Substitutions in a minibinder directed at a proline-bearing loop and a neighbouring helix

A proline, its ring exposed in a surface loop, was the most distinctive residue of the site chosen on 2-C-methyl-D-erythritol 2,4-cyclodiphosphate synthase from Spirochaetota. The binder set against it had 83 residues. All structures and binding effects described here were inferred by computation, and none was observed experimentally.

Target sequence: MYTGLGYDIHKLVRNRKFILGNIEIPYSKGFLAHSDGDVLIHALIDALLGAGGFGDIGSYFPDNDPAYKGIDSSLLLQKTMTMLTNEKYQLINIDATIICQKPKIGTYKDIIKEKLSQLTGLPKERISIKGKTKECMDSAGKGKAVEVFCAVLIKRGE

Starting binder sequence: GLYKAKDGKYYIRIDGKWKKVEDDPELSRALRIVEKAEPVYEKALKDKIKKYRKLLAKGEKSEEAIDTFVEIKNALRILKKLQ

This is the structural model for those sequences.
């Protein structure tokens, strides 16, 4: 059994879509990023790469590579899942904490779990999505950014 | 299209042939996601319209009113894609 911990943060700006967990949430702002800015999927990729001993997301999907401009982050996740499968790793559990002052994400959590289950093959019951605020502290607590911490558990087969 | 039969089961026409949605795990999962998502976005749209009307009644052209209008446009666009 191997654990991985991932982290990501993206700034919120106008004229961008708010893409989180491969779904759009209707909001007036979205993420400033080279890709679609899906901070949840990015933190998940970071956790998976760490658990598998591959390194971090920046080493595999650099934000200065034009091949990733505007990319749907689910494609990056699929590539990461293939890397794990090629090394005989099996995903066991996902636990993510989303620090987001606005918009409120609670009503979207079940849809996000369904999408992550679809994308990873992990049963929805093994996926936890938790929402927090930072009591209006720092950039995430003041609604200027969204942070995600993600933990995964994987195992290696024979 | 998607067709719902009298027995409550879904069928979809692909390449001129009918396919029962429950017999395809990928189609069944996709339909389940859409069915769960649509009411969530419909509620979000209704709530944002209600908020927008209150903001206009108190004063127009506030930054919050402009942002709420953008959110309504985005919710409508998302719903159109689901339907």
């Amino acid at each position: 059994m191997y654990t991985g911990l991932g982290y990501d943060i993206h700034k919120l700006v106008r004229n961008r879509k708010f893409i989180l967990g491969n779904i759009e949430i209707p909001y007036s702002k979205g993420f400033l990023a080279h890709s679609d800015g899906d901070v949840l999927i990015h933190a998940l990729i970071d956790a998976l790469l760490g658990a598998g001993g591959f390194g971090d997301i920046g080493s595999y999907f650099p934000d200065n590579d034009p091949a990733y401009k505007g990319i749907d982050s689910s494609l990056l996740l699929q590539k990461t899942m293939t890397m794990l499968t090629n090394e005989k790793y099996q995903l066991i559990n996902i636990d993510a904490t989303i620090i987001c002052q606005k918009p409120k994400i609670g009503t979207y959590k079940d849809i996000i779990k369904e999408k992550l289950s679809q994308l990873t093959g992990l049963p929805k019951e093994r996926i936890s999505i938790k929402g927090k605020t930072k009591e209006c502290m720092d950039s995430a607590g003041k609604g200027k950014a969204v942070e995600v911490f993600c933990a995964v558990l994987i195992k290696r087969g024979e | 299209g998607l067709y719902k039969a009298k027995d409550g089961k879904y069928y979809i026409r692909i390449d001129g042939k009918w396919k029962k949605v429950e017999d395809d795990p990928e189609l069944s999962r996709a339909l389940r996601i859409v069915e769960k998502a649509e009411p969530v976005y419909e509620k979000a749209l209704k709530d944002k319209i209600k908020k927008y009307r209150k903001l206009l009644a108190k004063g127009e052209k506030s930054e919050e009113a402009i942002d709420t209008f953008v959110e309504i446009k985005n919710a409508l666009r998302i719903l159109k894609k689901l339907q």

The binder's first helix lay along a target helix bearing Y108, I111, E114 and Q118, and also reached the proline, P26. Its second helix met the target's loop residues R14, E24, P26, Y27 and S28. All substitutions below were made in the binder.

With I33A, Y41F and K81R installed in round 1, the design was predicted to be inferior to the starting binder. Alanine gave up the packing of I33 against target E114, K115 and Q118. Phenylalanine still touched target P26 and Y108, and reached I111, but lacked the hydroxyl for a hydrogen bond to the E24 backbone. R81 left a positive charge near target K17. Either loss could have been responsible.

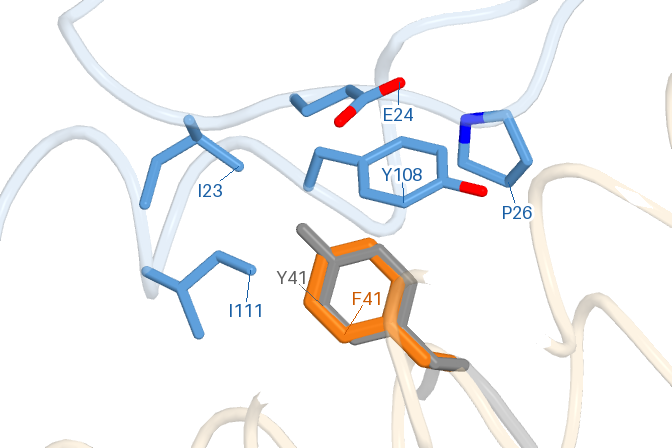
Y41F beside target E24, P26, Y108 and I111, with the old side chain gray, the new one orange and target residues blue. Each close-up shows one of several predicted models, with close polar atoms joined by dashes; the description keeps to bonds found in a majority of the models.

Round 2 compared K36L, E63A and I78L with the starting design, and predicted binding was about equivalent. Leucine 36 traded salt bridges to target D110 and E114 for packing against I111 and E114, while A63 lost the salt bridge to target R14. L78 covered target E24 and P26 as before. Gains and losses may have cancelled, and the variant was not kept.

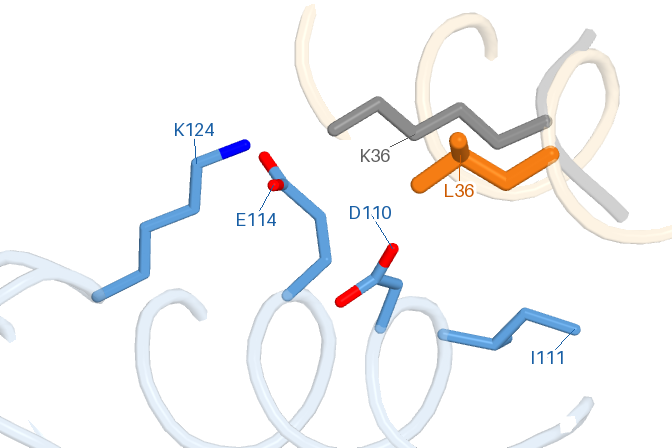
K36L with target D110, I111, E114 and K124.

The binder bearing R32K, K36M, K48F and I78L, in round 3, outperformed the starting design in prediction and became the best design so far. Methionine lay across target D110, I111 and E114, removing a positive charge from beside K124, while K32 took over the salt bridge to E114. F48 stayed against target P26 despite losing a backbone hydrogen bond, and L78 kept its contacts. Nonpolar packing with a salt bridge alongside plausibly suited this partly acidic helix, although no substitution was isolated.

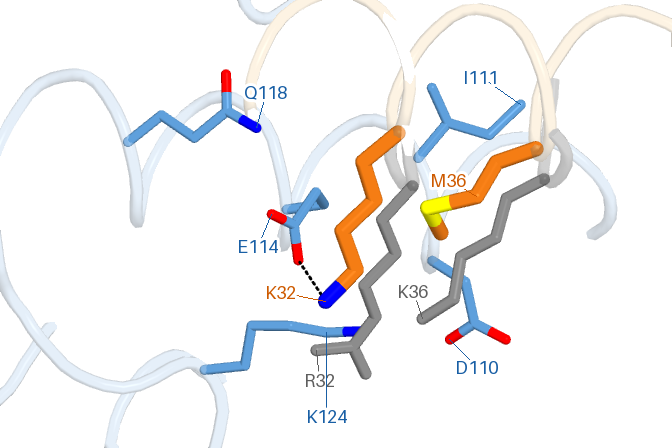
K36M and R32K with target D110, I111, E114 and K124.

The round 4 variant, with A37L, Y41F, E63K and A75M, was expected to bind far less tightly than the best design so far. No reliable complex emerged, so the earlier contacts were the only guide. Larger side chains may have crowded target I111 and P26, lysine would have faced target R14 with a like charge, and the tyrosine hydroxyl was again missing.

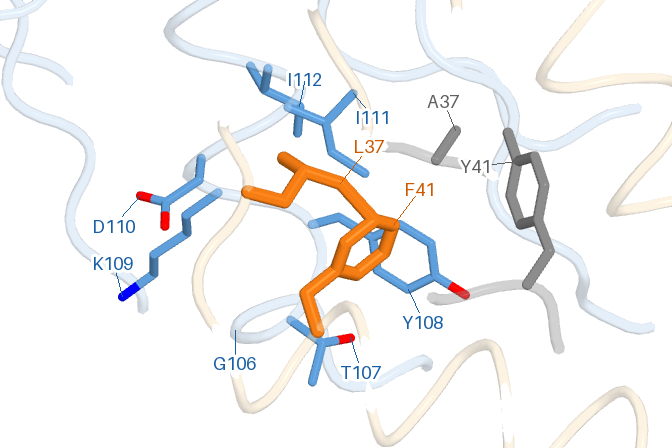
Y41F and A37L laid onto the earlier design's pose, near target T107, Y108 and I111.

In silico, V70A, E71I and R77E in round 5 sharply lowered affinity, and the binder could not be placed with confidence. V70 and E71 had rested against target S28, with E71 also on Y27. R77 had paired with target E24, so its charge reversal probably turned attraction into repulsion.

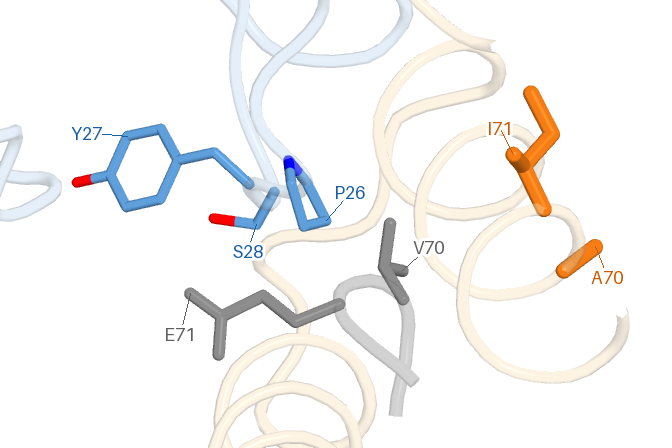
E71I and V70A laid onto the earlier design's pose, beside target P26, Y27 and S28.

By the model's reckoning, the round 6 variant with I33V, E63H, V70I and L78A was a much weaker binder, with no dependable orientation. Shortening residues 33 and 78 probably thinned the packing on the target's helix and proline, respectively. Histidine removed the acidic partner of target R14, and isoleucine added bulk beside target S28.

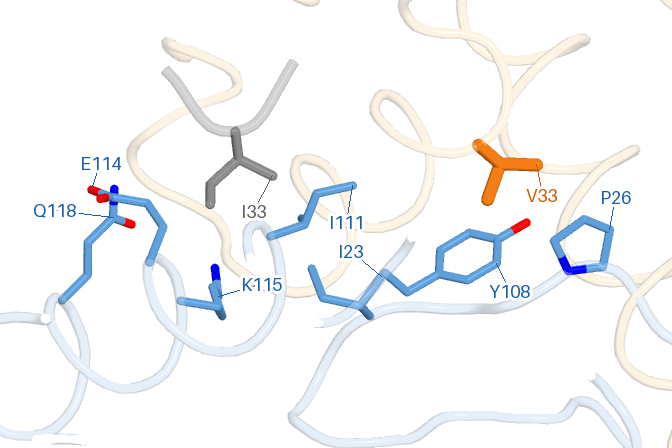
I33V laid onto the earlier design's pose, with target I111, E114, K115 and Q118.

With K32Y, D67N and E71Q installed in round 7, the design was predicted to be an inferior binder. All the new side chains kept their packing, but Y32 could not form the salt bridge to target E114, nor N67 the one to target R14. Binder R29 paired with E114 instead, apparently without making up for the lost charges.

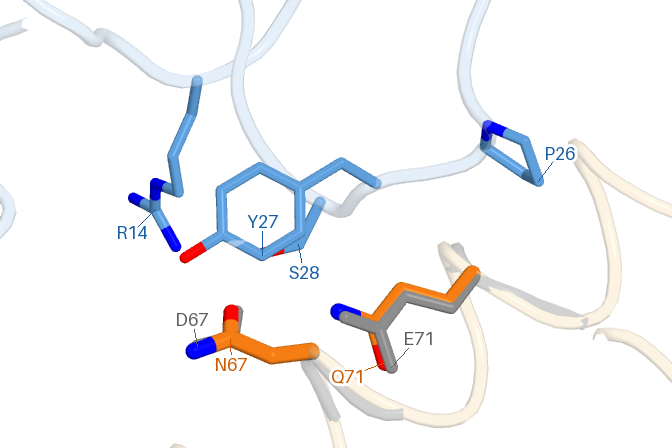
E71Q and D67N with target R14, Y27 and S28.

Round 8 set R29Q, V40L and A75T against the best design so far, and the prediction was essentially unchanged. Q29 preserved the backbone hydrogen bond with target Q118, and L40 occupied the same patch of target T107, Y108 and I111 as valine had. T75 touched target P26, but binder N74 no longer did. The round 3 design was retained.

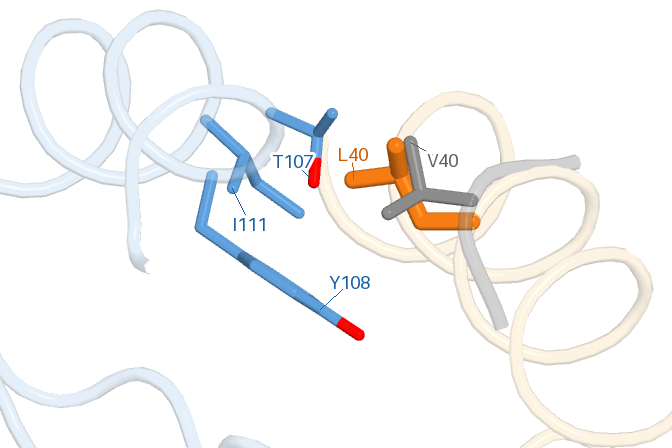
V40L against target T107, Y108 and I111.

The binder bearing I33F, V40R, E63F and D67E, in round 9, fell far below the best design so far in prediction and found no convincing placement. Arginine put a charge on the largely nonpolar patch around target Y108 and I111, and phenylalanine may have been too bulky at position 33. Both acidic partners of target R14 were also altered.

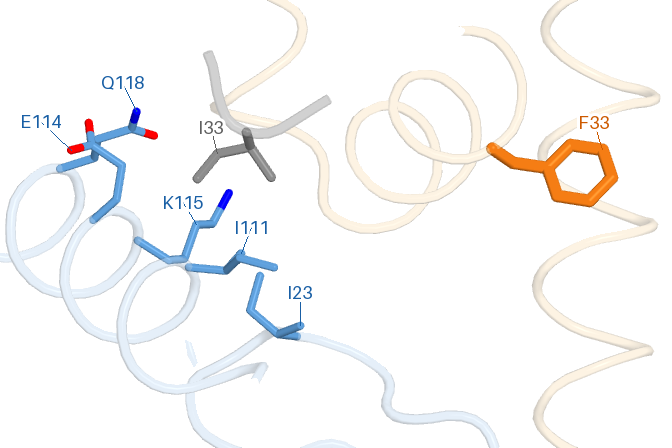
I33F laid onto the earlier design's pose, near target I111, E114, K115 and Q118.

The K32F, Y41F and N74D variant of round 10 was expected to bind much less tightly, and its position was uncertain. It removed the groups that had bonded to target E114 and the E24 backbone. Aspartate also lacks the amide with which N74 could donate a hydrogen bond to the backbone of target Y27.

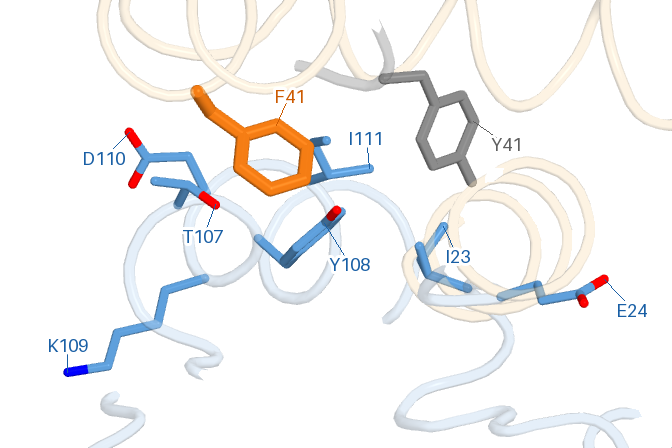
Y41F laid onto the earlier design's pose, with target E24, Y108 and I111.

In silico, M36F, E71Q and N74M in round 11 greatly reduced affinity. Phenylalanine kept contact with target I111 and E114 but not D110, and binder I33 lost I111. Q71 packed as before. M74 still touched target P26 but lost the hydrogen bond to the Y27 backbone, suggesting that nonpolar contact alone was insufficient there.

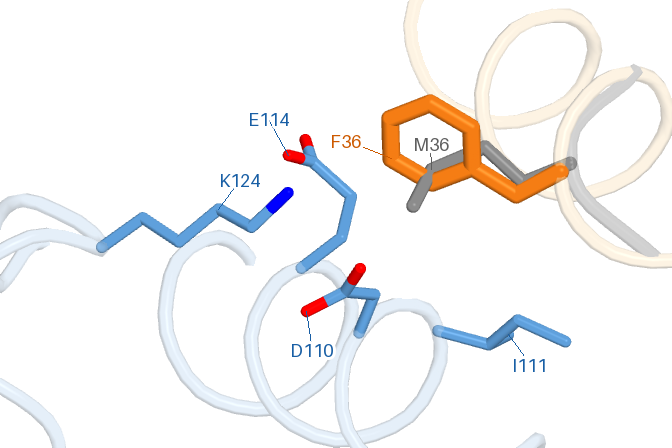
M36F with target D110, I111 and E114.

By the model's reckoning, R29Q, E35L and V40L in round 12 gave a stronger binder, which became the best design so far. The contacts did not explain the gain: Q29 and L40 met the same target residues as their predecessors, and L35 met none steadily. The variant differed from that of round 8 only in carrying E35L and retaining A75, so leucine may have stabilised the first helix, or threonine may have masked a benefit.

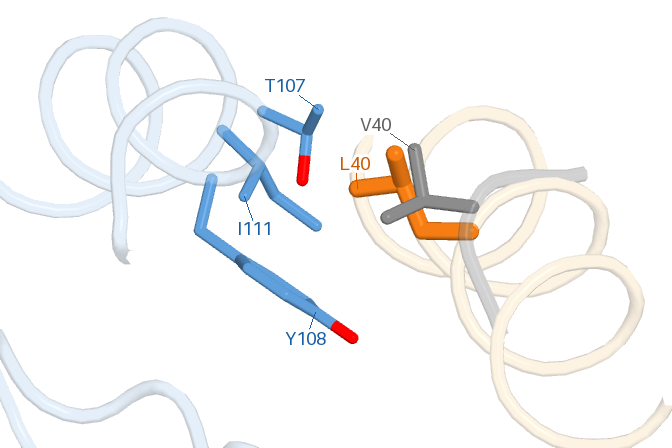
V40L beside target T107, Y108 and I111.

With Q29F, V70I, E71K and L78I installed in round 13, the design was predicted to be far inferior and yielded no trustworthy complex. An aromatic ring replaced the glutamine beside target Q118, and the charge next to target Y27 and S28 was reversed. Isoleucine had served at position 78 originally, making it a less likely cause.

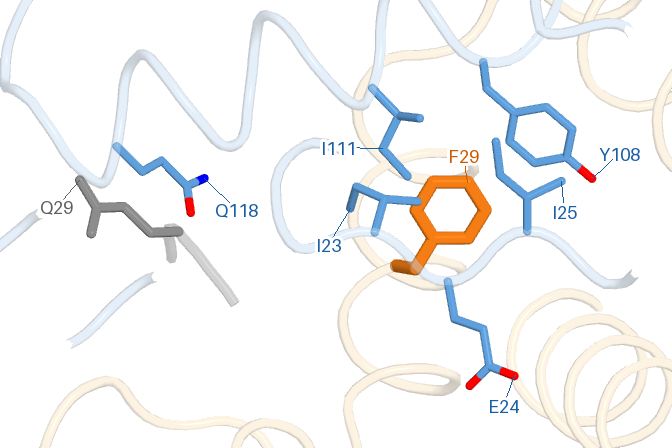
Q29F laid onto the earlier design's pose, with target Y108, I111 and Q118.

Round 14 compared R13K, K32R and A75T with the best design so far, and predicted binding was equivalent. Binder residue 13 lay outside the interface, and arginine kept the salt bridge to target E114, suggesting that either basic residue would serve. Binder Q29 shifted its hydrogen bonding from target Q118 to E114 and S117. The round 12 design stayed in place.

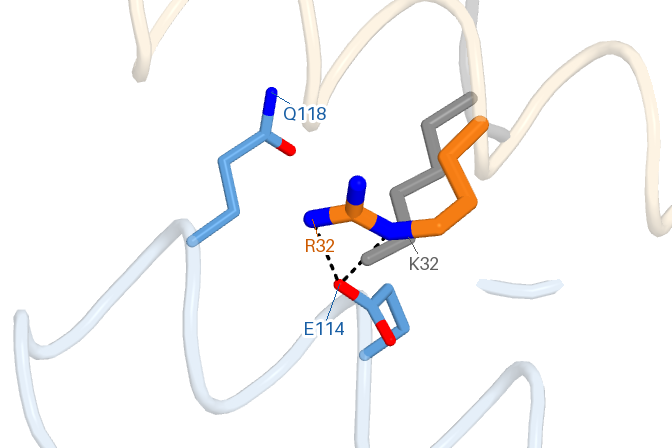
K32R with target E114 and Q118.

The binder bearing P39K, K73Q and A75T, in round 15, performed like the best design so far in prediction and was not adopted. Residues 39 and 73 made no lasting target contact, and T75 only grazed target P26. As in the other A75T variants, binder N74 lost its packing on the proline without evident cost.

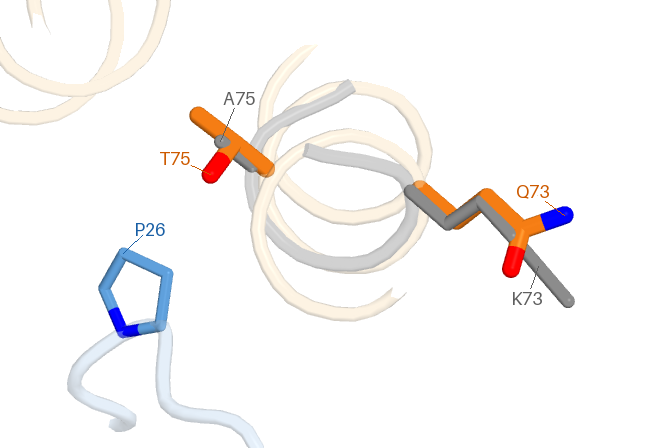
A75T and K73Q near target P26.

The round 16 variant, with Y41V, E63D, D67R and R77H, was expected to bind far less tightly and could not be positioned reliably. Valine lacked the tyrosine's reach and hydroxyl, and R67 would have confronted target R14 with another positive charge. The shorter D63 and mostly neutral H77 probably weakened the pairings with target R14 and E24.

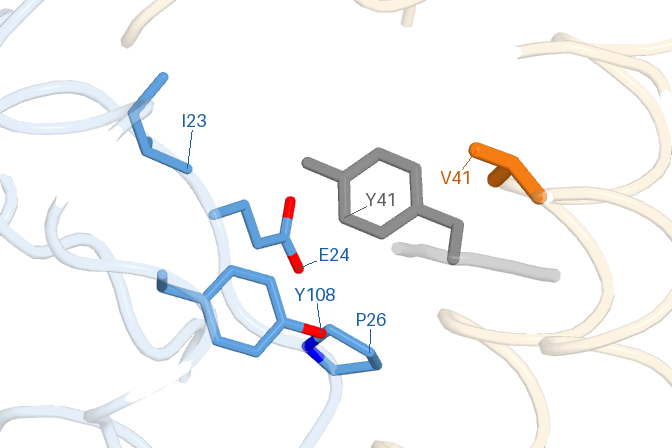
Y41V laid onto the earlier design's pose, with target E24, P26 and Y108.

In silico, S28K, A30G and K32R in round 17 left affinity about the same, and they were not carried forward. Binder residue 28 made no stable target contact, G30 merely brushed target Q118, and R32 again preserved the salt bridge to target E114.

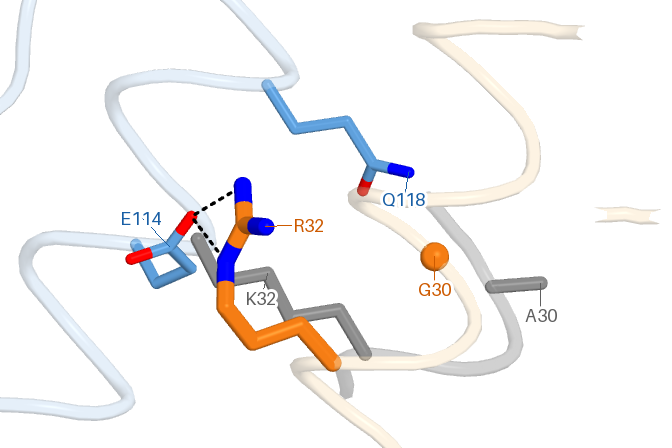
K32R and A30G with target E114 and Q118.

By the model's reckoning, the round 18 variant with E26K, E60P and F69Y was a much weaker binder, without a credible placement. None of these binder positions had touched the target steadily, so contacts offered no explanation. Proline in a loop or a new hydroxyl in the second helix may have disturbed the fold.

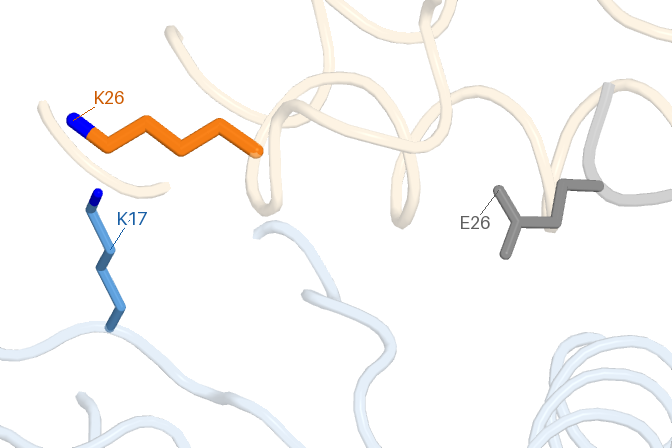
E26K laid onto the earlier design's pose, with target K17.

The best design overall was that of round 12, carrying R29Q, R32K, E35L, K36M, V40L, K48F and I78L. It was predicted to bind better than the starting design, through a confidently modelled interface.

Final binder sequence: GLYKAKDGKYYIRIDGKWKKVEDDPELSQALKIVLMAEPLYEKALKDFIKKYRKLLAKGEKSEEAIDTFVEIKNALRLLKKLQ

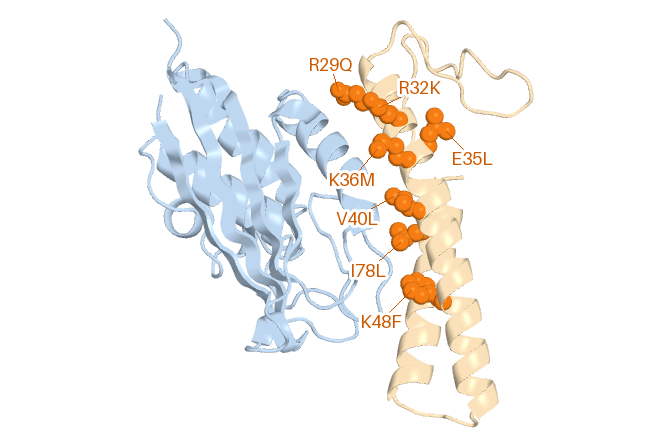
The final complex, with the target pale blue, the binder pale orange and side chains that differ from the start as orange spheres.

Against the target helix, the predictions favored medium-sized nonpolar side chains around I111, supplied by binder I33, M36 and L40, with lysine or arginine at position 32 to pair with target E114. Around target P26 they favored a cover of binder Y41, F48, L78 and a small residue at 75, together with the hydrogen bonds from Y41 and N74 to the loop's backbone. Binder V70 and E71 completed the packing at target S28. Complementary charges lined the edge, with binder D67 and the possibly dispensable E63 facing target R14, and R77 facing target E24. Because substitutions always came in groups, individual roles remained inferences. With that caution, the predictions argued against reversing these charges, removing the loop's hydrogen-bond partners, shrinking residues 33 and 78, placing aromatic rings at 32, 33 or 36, and assuming that positions outside the interface could be changed freely.